The target is a ParB/Sulfiredoxin domain-containing protein from Flavobacterium. Its binding site consists largely of loops, flanked by helix and strand residues, and mixes hydrophobic side chains with polar and charged ones. The binder is a 123-residue nanobody (VHH). All structures and binding effects described here are computed, and none has been measured in the laboratory.

Target sequence: MIEITYEQVKEFLLETEFSHQPGQIEISFPILRRIHRRLQQGNSFNAIKIRNGRIVDGHHRYICHQLLNIIPETIIGGANSSQIKFTWKEINLTRDDYDDADTRRLFAERYDK

Starting nanobody sequence: EVQLVESGGRLVRTGGSLRLSCAASGFTFSEYDMGWFRQAPGKEREVVAAINRDGSFTWHADFVKGRFTISRDNAKNTVYLQMNSLKPEDTAVYYCAAKRPRGARSSEPLYYWGQGTQVTVSS

In silico complex, binder last:
Amino acid sequence: MIEITYEQVKEFLLETEFSHQPGQIEISFPILRRIHRRLQQGNSFNAIKIRNGRIVDGHHRYICHQLLNIIPETIIGGANSSQIKFTWKEINLTRDDYDDADTRRLFAERYDK
Amino acid sequence: EVQLVESGGRLVRTGGSLRLSCAASGFTFSEYDMGWFRQAPGKEREVVAAINRDGSFTWHADFVKGRFTISRDNAKNTVYLQMNSLKPEDTAVYYCAAKRPRGARSSEPLYYWGQGTQVTVSS
């Protein structure tokens, strides 16, 4: 199992041409690492929600699938707001973990060691 | 109950300045990214600026860069838009929006929206 690093993800976001662009201004490296580990182990995740070429939900799942060259399942997301013009090159990669302790525990229990 | 209440919109002359505020309640404000959007009559709503949870990262649309500045005060549960060098093209209803960055959770709402405040820039 290969663990991704912050620096590898940062470089990947800058150098890669993506077919879908982000709908939020930052993503969390700790969350990417958890999801990437489970995708490498063969786990599957809920479909990524896309609207008009922009991600509505599933930013971390999308990047993890791209890192592994796996085509994710996608569905059309419902949104009434204008698309933001963010690109993956502009996104902030934070070291902050958005998930609280309960969410991290439930994620670990679901995907087991 | 989630509420986002914008204030500060008014009539100003070209070249003027204005500061919008958006007071938030009913959710943990410091866990949400915040944004300002605008909608002029007959146009689609467009993003103006965005700011991450702790305010360490901001983004501004090209059409407002150098003129508008987003900021937040998590102690007051408020997001601001400082608007300088106003142009008639900035005339719109301005909305604040809150978006929780998605991690492993899948069941929470993505967006909350305010009701808007009117900004009018006269020649």

Residues are numbered sequentially along each chain, without an antibody numbering scheme. In the starting model, CDR2 lies against target Ile25, Glu26 and Phe86, CDR3 reaches target Gln24, Asp57 and Phe107, and both loops touch target Tyr98. Each variant is compared with the current lead, which is initially the starting design.

Trial 1 makes the replacement Leu110Gln in CDR3, where the leucine has no persistent contact with the target. When binding is assessed, the variant is predicted to bind far more strongly than the starting design, and it becomes the current lead. Gln110 has no persistent contact either, but framework Arg45 now rests against target Ser82, and both Arg45 and Val47 form main-chain hydrogen bonds with target Gln83. The benefit is probably indirect, with the polar side chain perhaps letting the framework settle against this target loop.

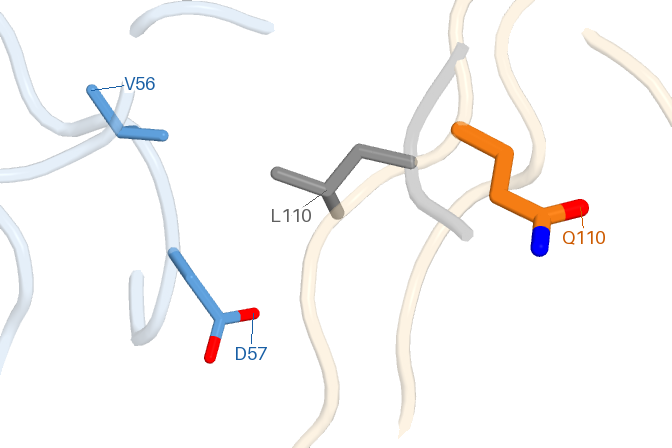
Leu110Gln near target Val56 and Asp57, with the old side chain in gray, the new one in orange and target residues in blue. Only one of the repeated predictions is pictured each time, with dashes for its possible hydrogen bonds; the text counts only contacts that most of the models share.

Trial 2 introduces Tyr111Leu in CDR3, where the tyrosine hydrogen-bonds to the backbone of target Gly23. The sequence containing it is predicted to bind much more loosely and is set aside. Leu111 only grazes target Asn80, and the framework contacts gained in trial 1 disappear. A leucine side chain cannot form the hydrogen bond, which may help hold this side of the nanobody in position.

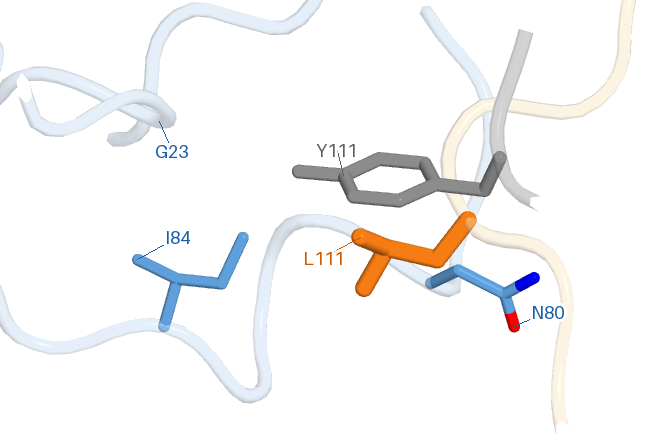
Tyr111Leu with target Gly23, Asn80 and Ile84.

Trial 3 tests Asn52Gly in CDR2, where the asparagine lies against target Glu26 and hydrogen-bonds to it. In the calculations, the binder bearing Asn52Gly falls far short of the current lead. No reliable binding arrangement emerges, so new contacts cannot be described. Glycine removes the amide that pairs with the carboxylate and may also loosen the loop.

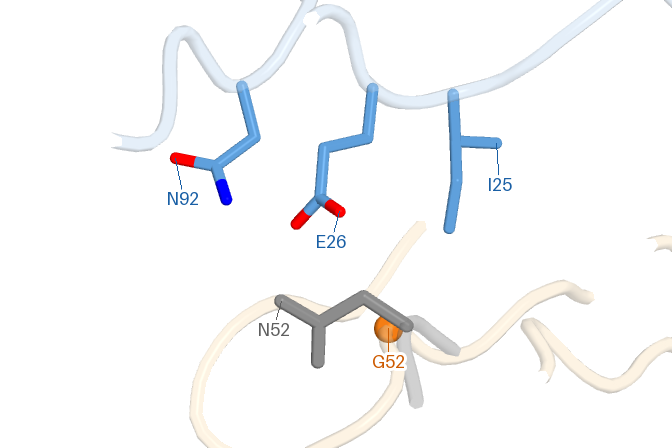
Asn52Gly with target Ile25, Glu26 and Asn92.

Trial 4 makes Asp33Tyr in CDR1, where the aspartate sits close to the similarly charged target Glu26. The replacement seems to leave predicted affinity about intact, and the current lead keeps Asp33. Tyr33 contacts target Gln24 and Glu26 and hydrogen-bonds to both the side chain and backbone of the latter. Why these contacts and the removal of a like charge bring no net gain is unclear.

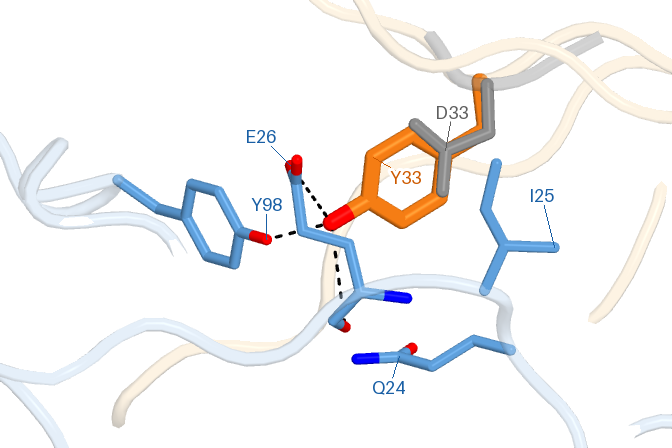
Asp33Tyr with target Gln24, Ile25, Glu26 and Tyr98.

Trial 5 replaces the same aspartate beside target Glu26, this time as Asp33Arg. Our calculations indicate that this strongly disfavors complex formation, and the variant cannot be placed on the target with confidence. Although arginine could in principle pair with the glutamate, it may be too long, or poorly tolerated among basic binder residues such as Arg53 and Lys99. Bulk alone is an unlikely cause, since tyrosine is accommodated.

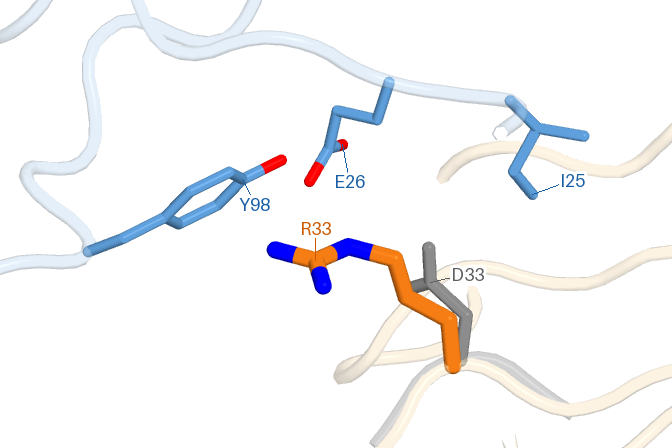
Asp33Arg, superimposed on the current lead's pose, with target Ile25, Glu26 and Tyr98.

Trial 6 introduces Phe57Gln in CDR2, where the phenyl ring rests on target Ile25, Ile91 and Asn92. All told, the variant is predicted to bind far more weakly. It yields no dependable model of the complex. A flexible, polar amide is probably a poor substitute for a ring that covers hydrophobic isoleucine side chains.

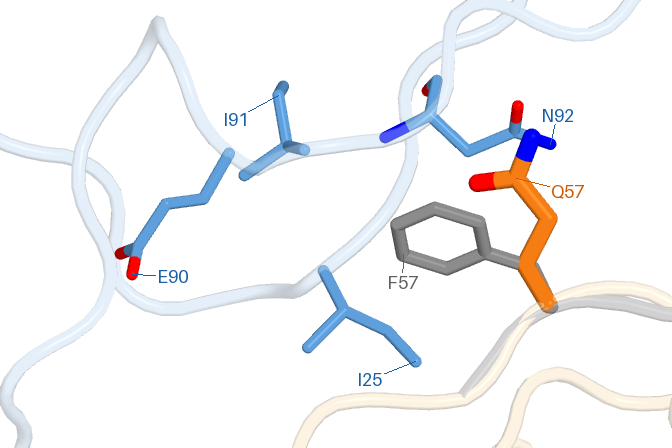
Phe57Gln, superimposed on the current lead's pose, with target Ile25, Glu90, Ile91 and Asn92.

Trial 7 combines Asn52Gln + Arg53Gln in CDR2, where Asn52 hydrogen-bonds to target Glu26 and Arg53 lies against target Tyr98. Assessed for binding, the variant is predicted to be much weaker than the current lead. Its position on the target is unresolved. The extra methylene at position 52 may misplace the amide, and position 53 loses its positive charge near an acidic surface, but the two effects cannot be separated.

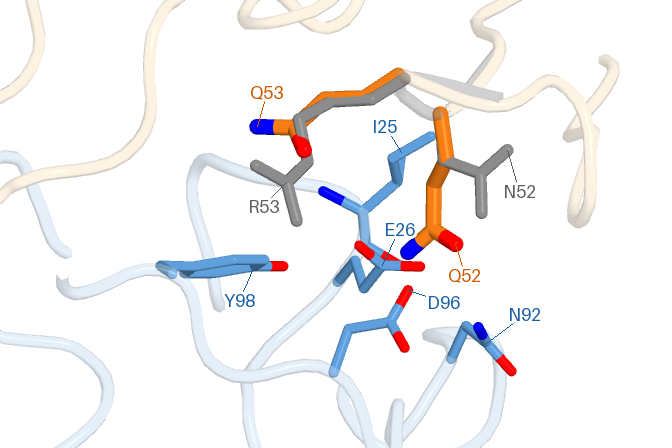
Asn52Gln + Arg53Gln, superimposed on the current lead's pose, with target Ile25, Glu26, Asn92, Asp96 and Tyr98.

Trial 8 tests Ile51Trp at a CDR2 position that makes only glancing contact with target Ile25. The sequence containing it is expected to bind far more loosely. Trp51 remains equally marginal at the interface. Binder Lys99 gains a hydrogen bond to the backbone of target Gly23, but Val47 loses its packing against target Phe86, as does Ala50 against target Ile25. The large indole may displace its neighbors from these hydrophobic partners.

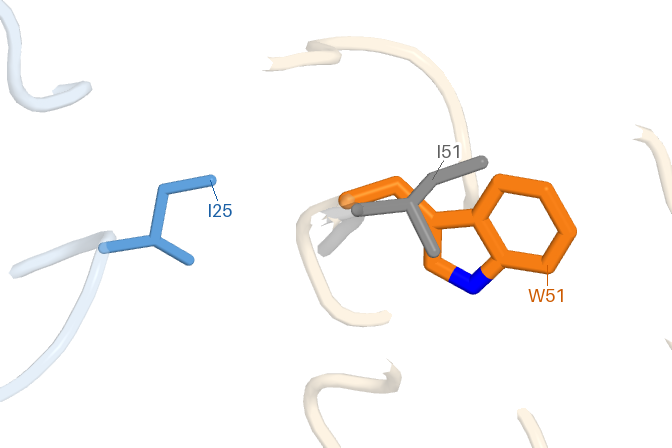
Ile51Trp with target Ile25.

Trial 9 makes Arg53Trp, replacing the CDR2 arginine that leans on target Tyr98. The binder bearing it underperforms the current lead in predicted binding. Trp53 instead hydrogen-bonds to target Glu26 and touches Asp96, while binder Tyr111 gains contact with target Ile84. These additions apparently do not make up for losing the Tyr98 contact and a positive charge among acidic target residues.

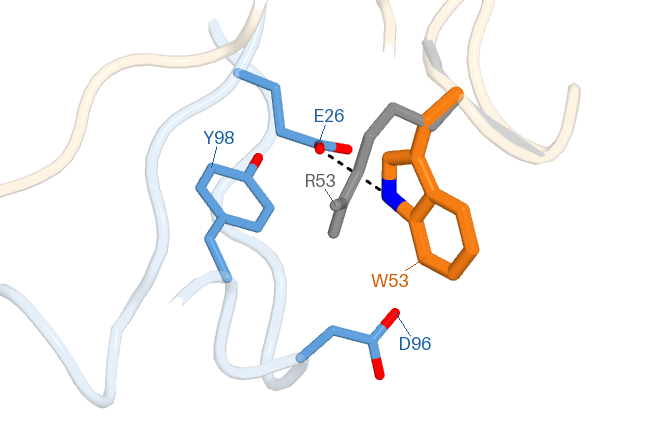
Arg53Trp with target Glu26, Asp96 and Tyr98.

Trial 10 combines Phe57Ser + Arg102His. Phe57 covers target Ile25, Ile91 and Asn92, and Arg102 in CDR3 makes a backbone hydrogen bond to target His60. The pair seems to diminish predicted affinity sharply, and no trustworthy bound structure results. Loss of the ring is a plausible cause given trial 6, although the contribution of Arg102His is unknown.

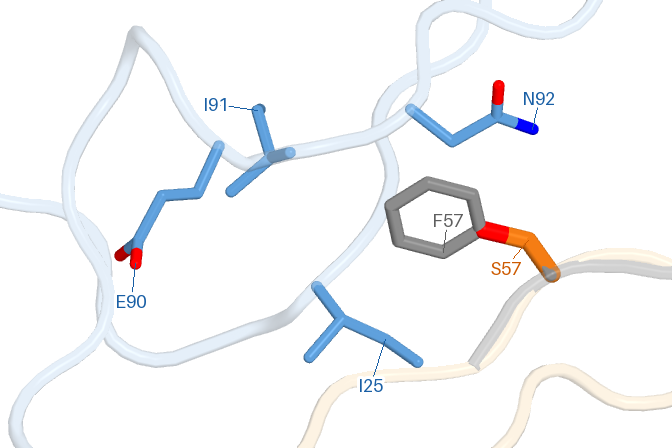
Phe57Ser, with the variant superimposed on the current lead's pose, beside target Ile25, Glu90, Ile91 and Asn92.

Trial 11 introduces Phe57Asn alone, again replacing the ring that lies on target Ile25, Ile91 and Asn92. Our calculations indicate that complex formation is greatly disfavored, with no well-defined binding mode. Like glutamine, asparagine presumably offers too little nonpolar surface for this patch.

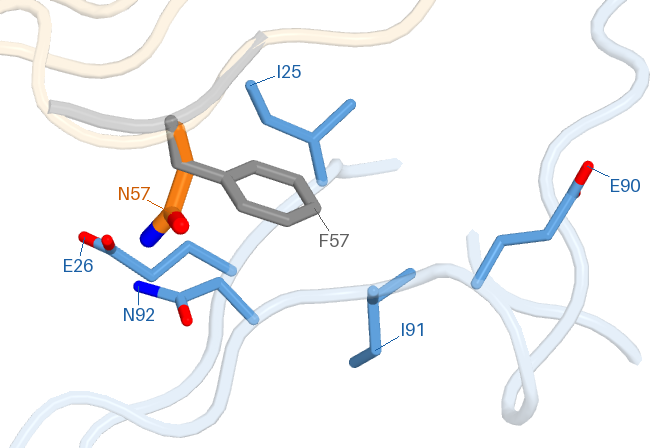
Phe57Asn, superimposed on the current lead's pose, with target Ile25, Glu26, Glu90, Ile91 and Asn92.

Trial 12 combines Tyr32Phe + Asp54Lys. Tyr32 in CDR1 has no lasting target contact, whereas Asp54 in CDR2 sits near the like charge of target Asp96. All told, the variant is predicted to bind more strongly, and both replacements join Leu110Gln in the current lead. Lys54 forms a salt bridge with Asp96, while Phe32 still has no lasting contact. Elsewhere, binder Asp62 approaches the similarly charged target Glu90, Phe37 and Arg45 lose contact with target Ser82, and Arg45 loses its main-chain bond to Gln83. Turning repulsion into attraction at Asp96 is the likeliest explanation, though neither replacement is tested alone.

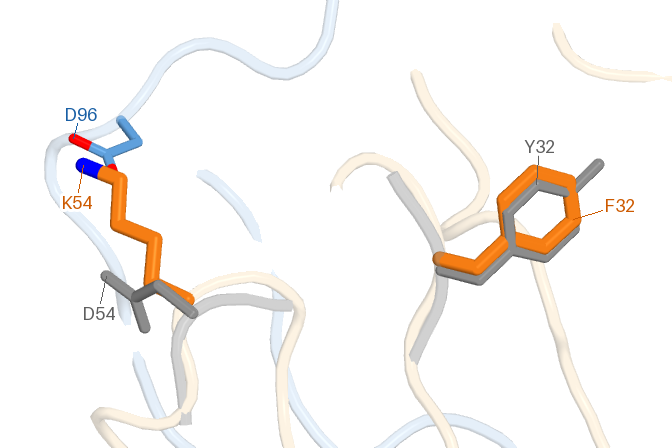
Tyr32Phe + Asp54Lys with target Asp96.

Trial 13 tests Phe57Asp in this new background, where the ring still contacts target Ile25, Ile91 and Asn92. On assessment, the variant is predicted to bind far less strongly than the current lead. The model gives it no reliable placement. Burying a carboxylate against isoleucines is probably costly, and nearby target Glu90 may add repulsion.

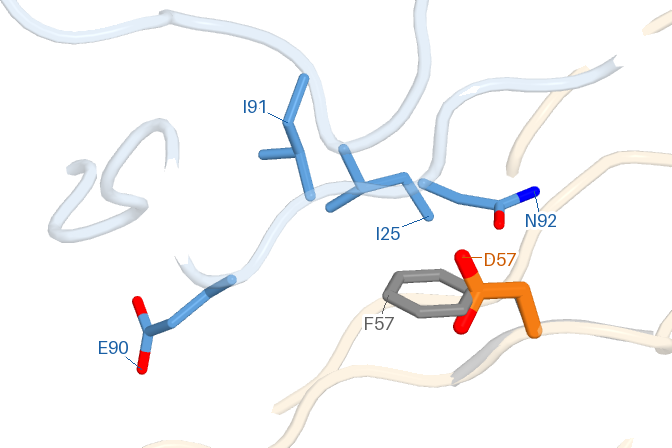
Phe57Asp, superimposed on the current lead's pose, with target Ile25, Glu90, Ile91 and Asn92.

Trial 14 makes Arg105Leu in CDR3, where the arginine rests against target Thr103. The sequence containing it is predicted to bind more tightly and becomes the current lead. Leu105 keeps that contact and extends across target Leu106, Phe107 and Arg110, all helical residues. In the framework, Phe37 regains contact with target Ser82 and Arg45 hydrogen-bonds to Ser82 and Gln83, although Arg102 in CDR3 loses a backbone hydrogen bond to target Gln24. Leucine likely suits this largely nonpolar helix face and avoids placing a positive charge near target Arg110.

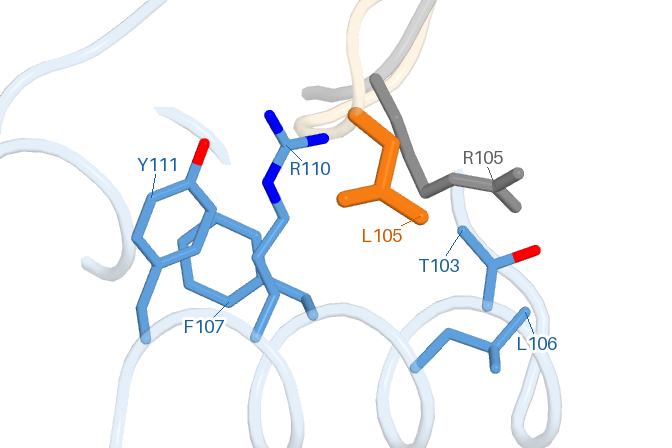
Arg105Leu with target Thr103, Leu106, Phe107, Arg110 and Tyr111.

Trial 15 introduces Asn52Ala at the asparagine that hydrogen-bonds to target Glu26. The binder bearing it is predicted to underperform the current lead. Ala52 only brushes target Ile25 and Glu26. Binder Lys99 and Arg102 gain contacts with target Gly23 and Asp57, respectively, but Glu44 parts from target Gln83, Arg45 loses its hydrogen bond to target Ser82, and Glu108 loses its salt bridge with target Lys49. As with glycine, the missing amide is the probable cause.

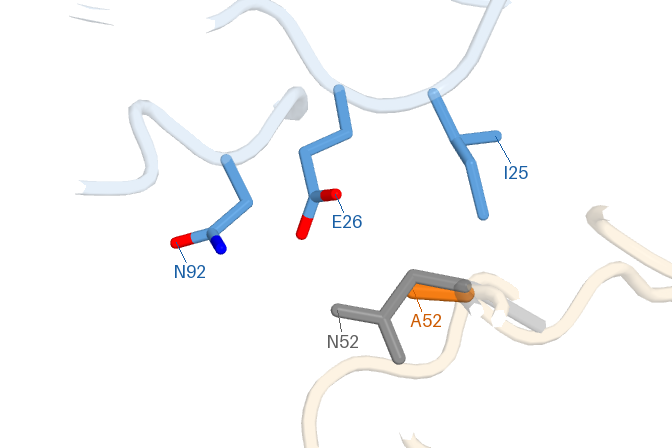
Asn52Ala with target Ile25, Glu26 and Asn92.

Trial 16 combines Asn52Lys + Ser107His, replacing the hydrogen-bond partner of target Glu26 and a CDR3 serine in slight contact with target Asp57. The pair seems to reduce predicted affinity greatly, and no convincing complex is obtained. Despite its complementary charge, lysine may be too long to reproduce the asparagine's geometry, but the histidine could also contribute.

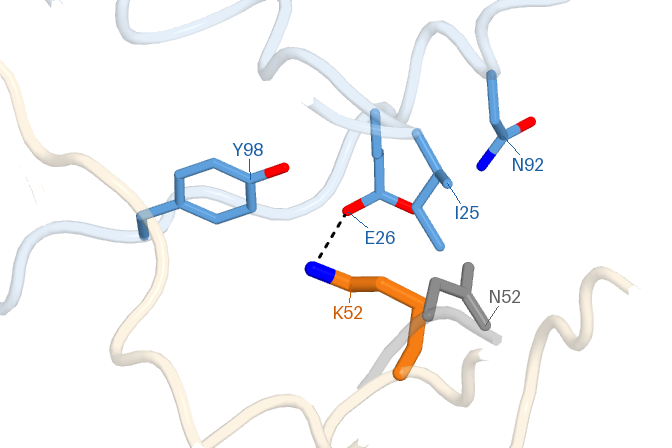
Asn52Lys, with the variant superimposed on the current lead's pose, beside target Ile25, Glu26, Asn92 and Tyr98.

The best design overall is that of trial 14, which carries Tyr32Phe + Asp54Lys + Arg105Leu + Leu110Gln. It is predicted to bind far more strongly than the starting design, and its interface is modelled with confidence.

Final nanobody sequence: EVQLVESGGRLVRTGGSLRLSCAASGFTFSEFDMGWFRQAPGKEREVVAAINRKGSFTWHADFVKGRFTISRDNAKNTVYLQMNSLKPEDTAVYYCAAKRPRGALSSEPQYYWGQGTQVTVSS

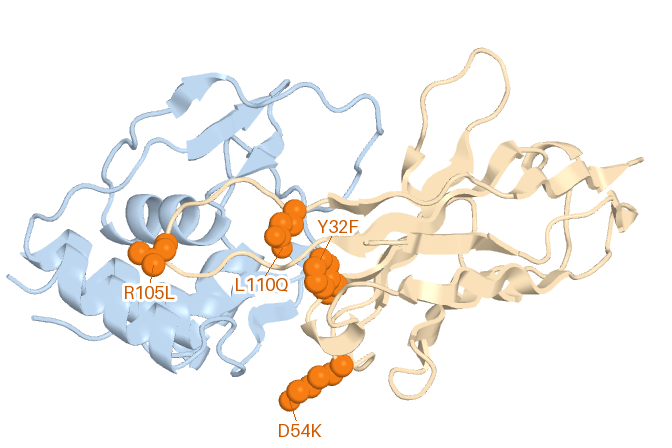
The whole final complex, with the target in pale blue, the binder in pale orange and the side chains that differ from the start as orange spheres.

For this target, the predictions favor a binder anchored through CDR2. Position 57 is best served by phenylalanine over target Ile25 and Ile91, and position 52 by the short amide of asparagine at target Glu26. Positive side chains are favored at positions 53 and 54, by target Tyr98 and Asp96, although Lys54 is assessed only together with Phe32. In CDR3, the preferred residues are a hydrophobic leucine at 105 against the target helix, tyrosine at 111, and glutamine rather than leucine at 110, which appears to act indirectly. Framework Phe37, Glu44, Arg45 and Val47, along with Trp59 of CDR2, line the target loop from Ser82 to Phe86, though none is varied here.

The predictions disfavor polar or charged residues at binder position 57, side chains shorter or probably longer than asparagine at 52, tryptophan at 51 or 53, and arginine at 33, where aspartate and tyrosine perform alike. Neither an opposite charge nor additional contacts guarantees a predicted gain, particularly around target Glu26.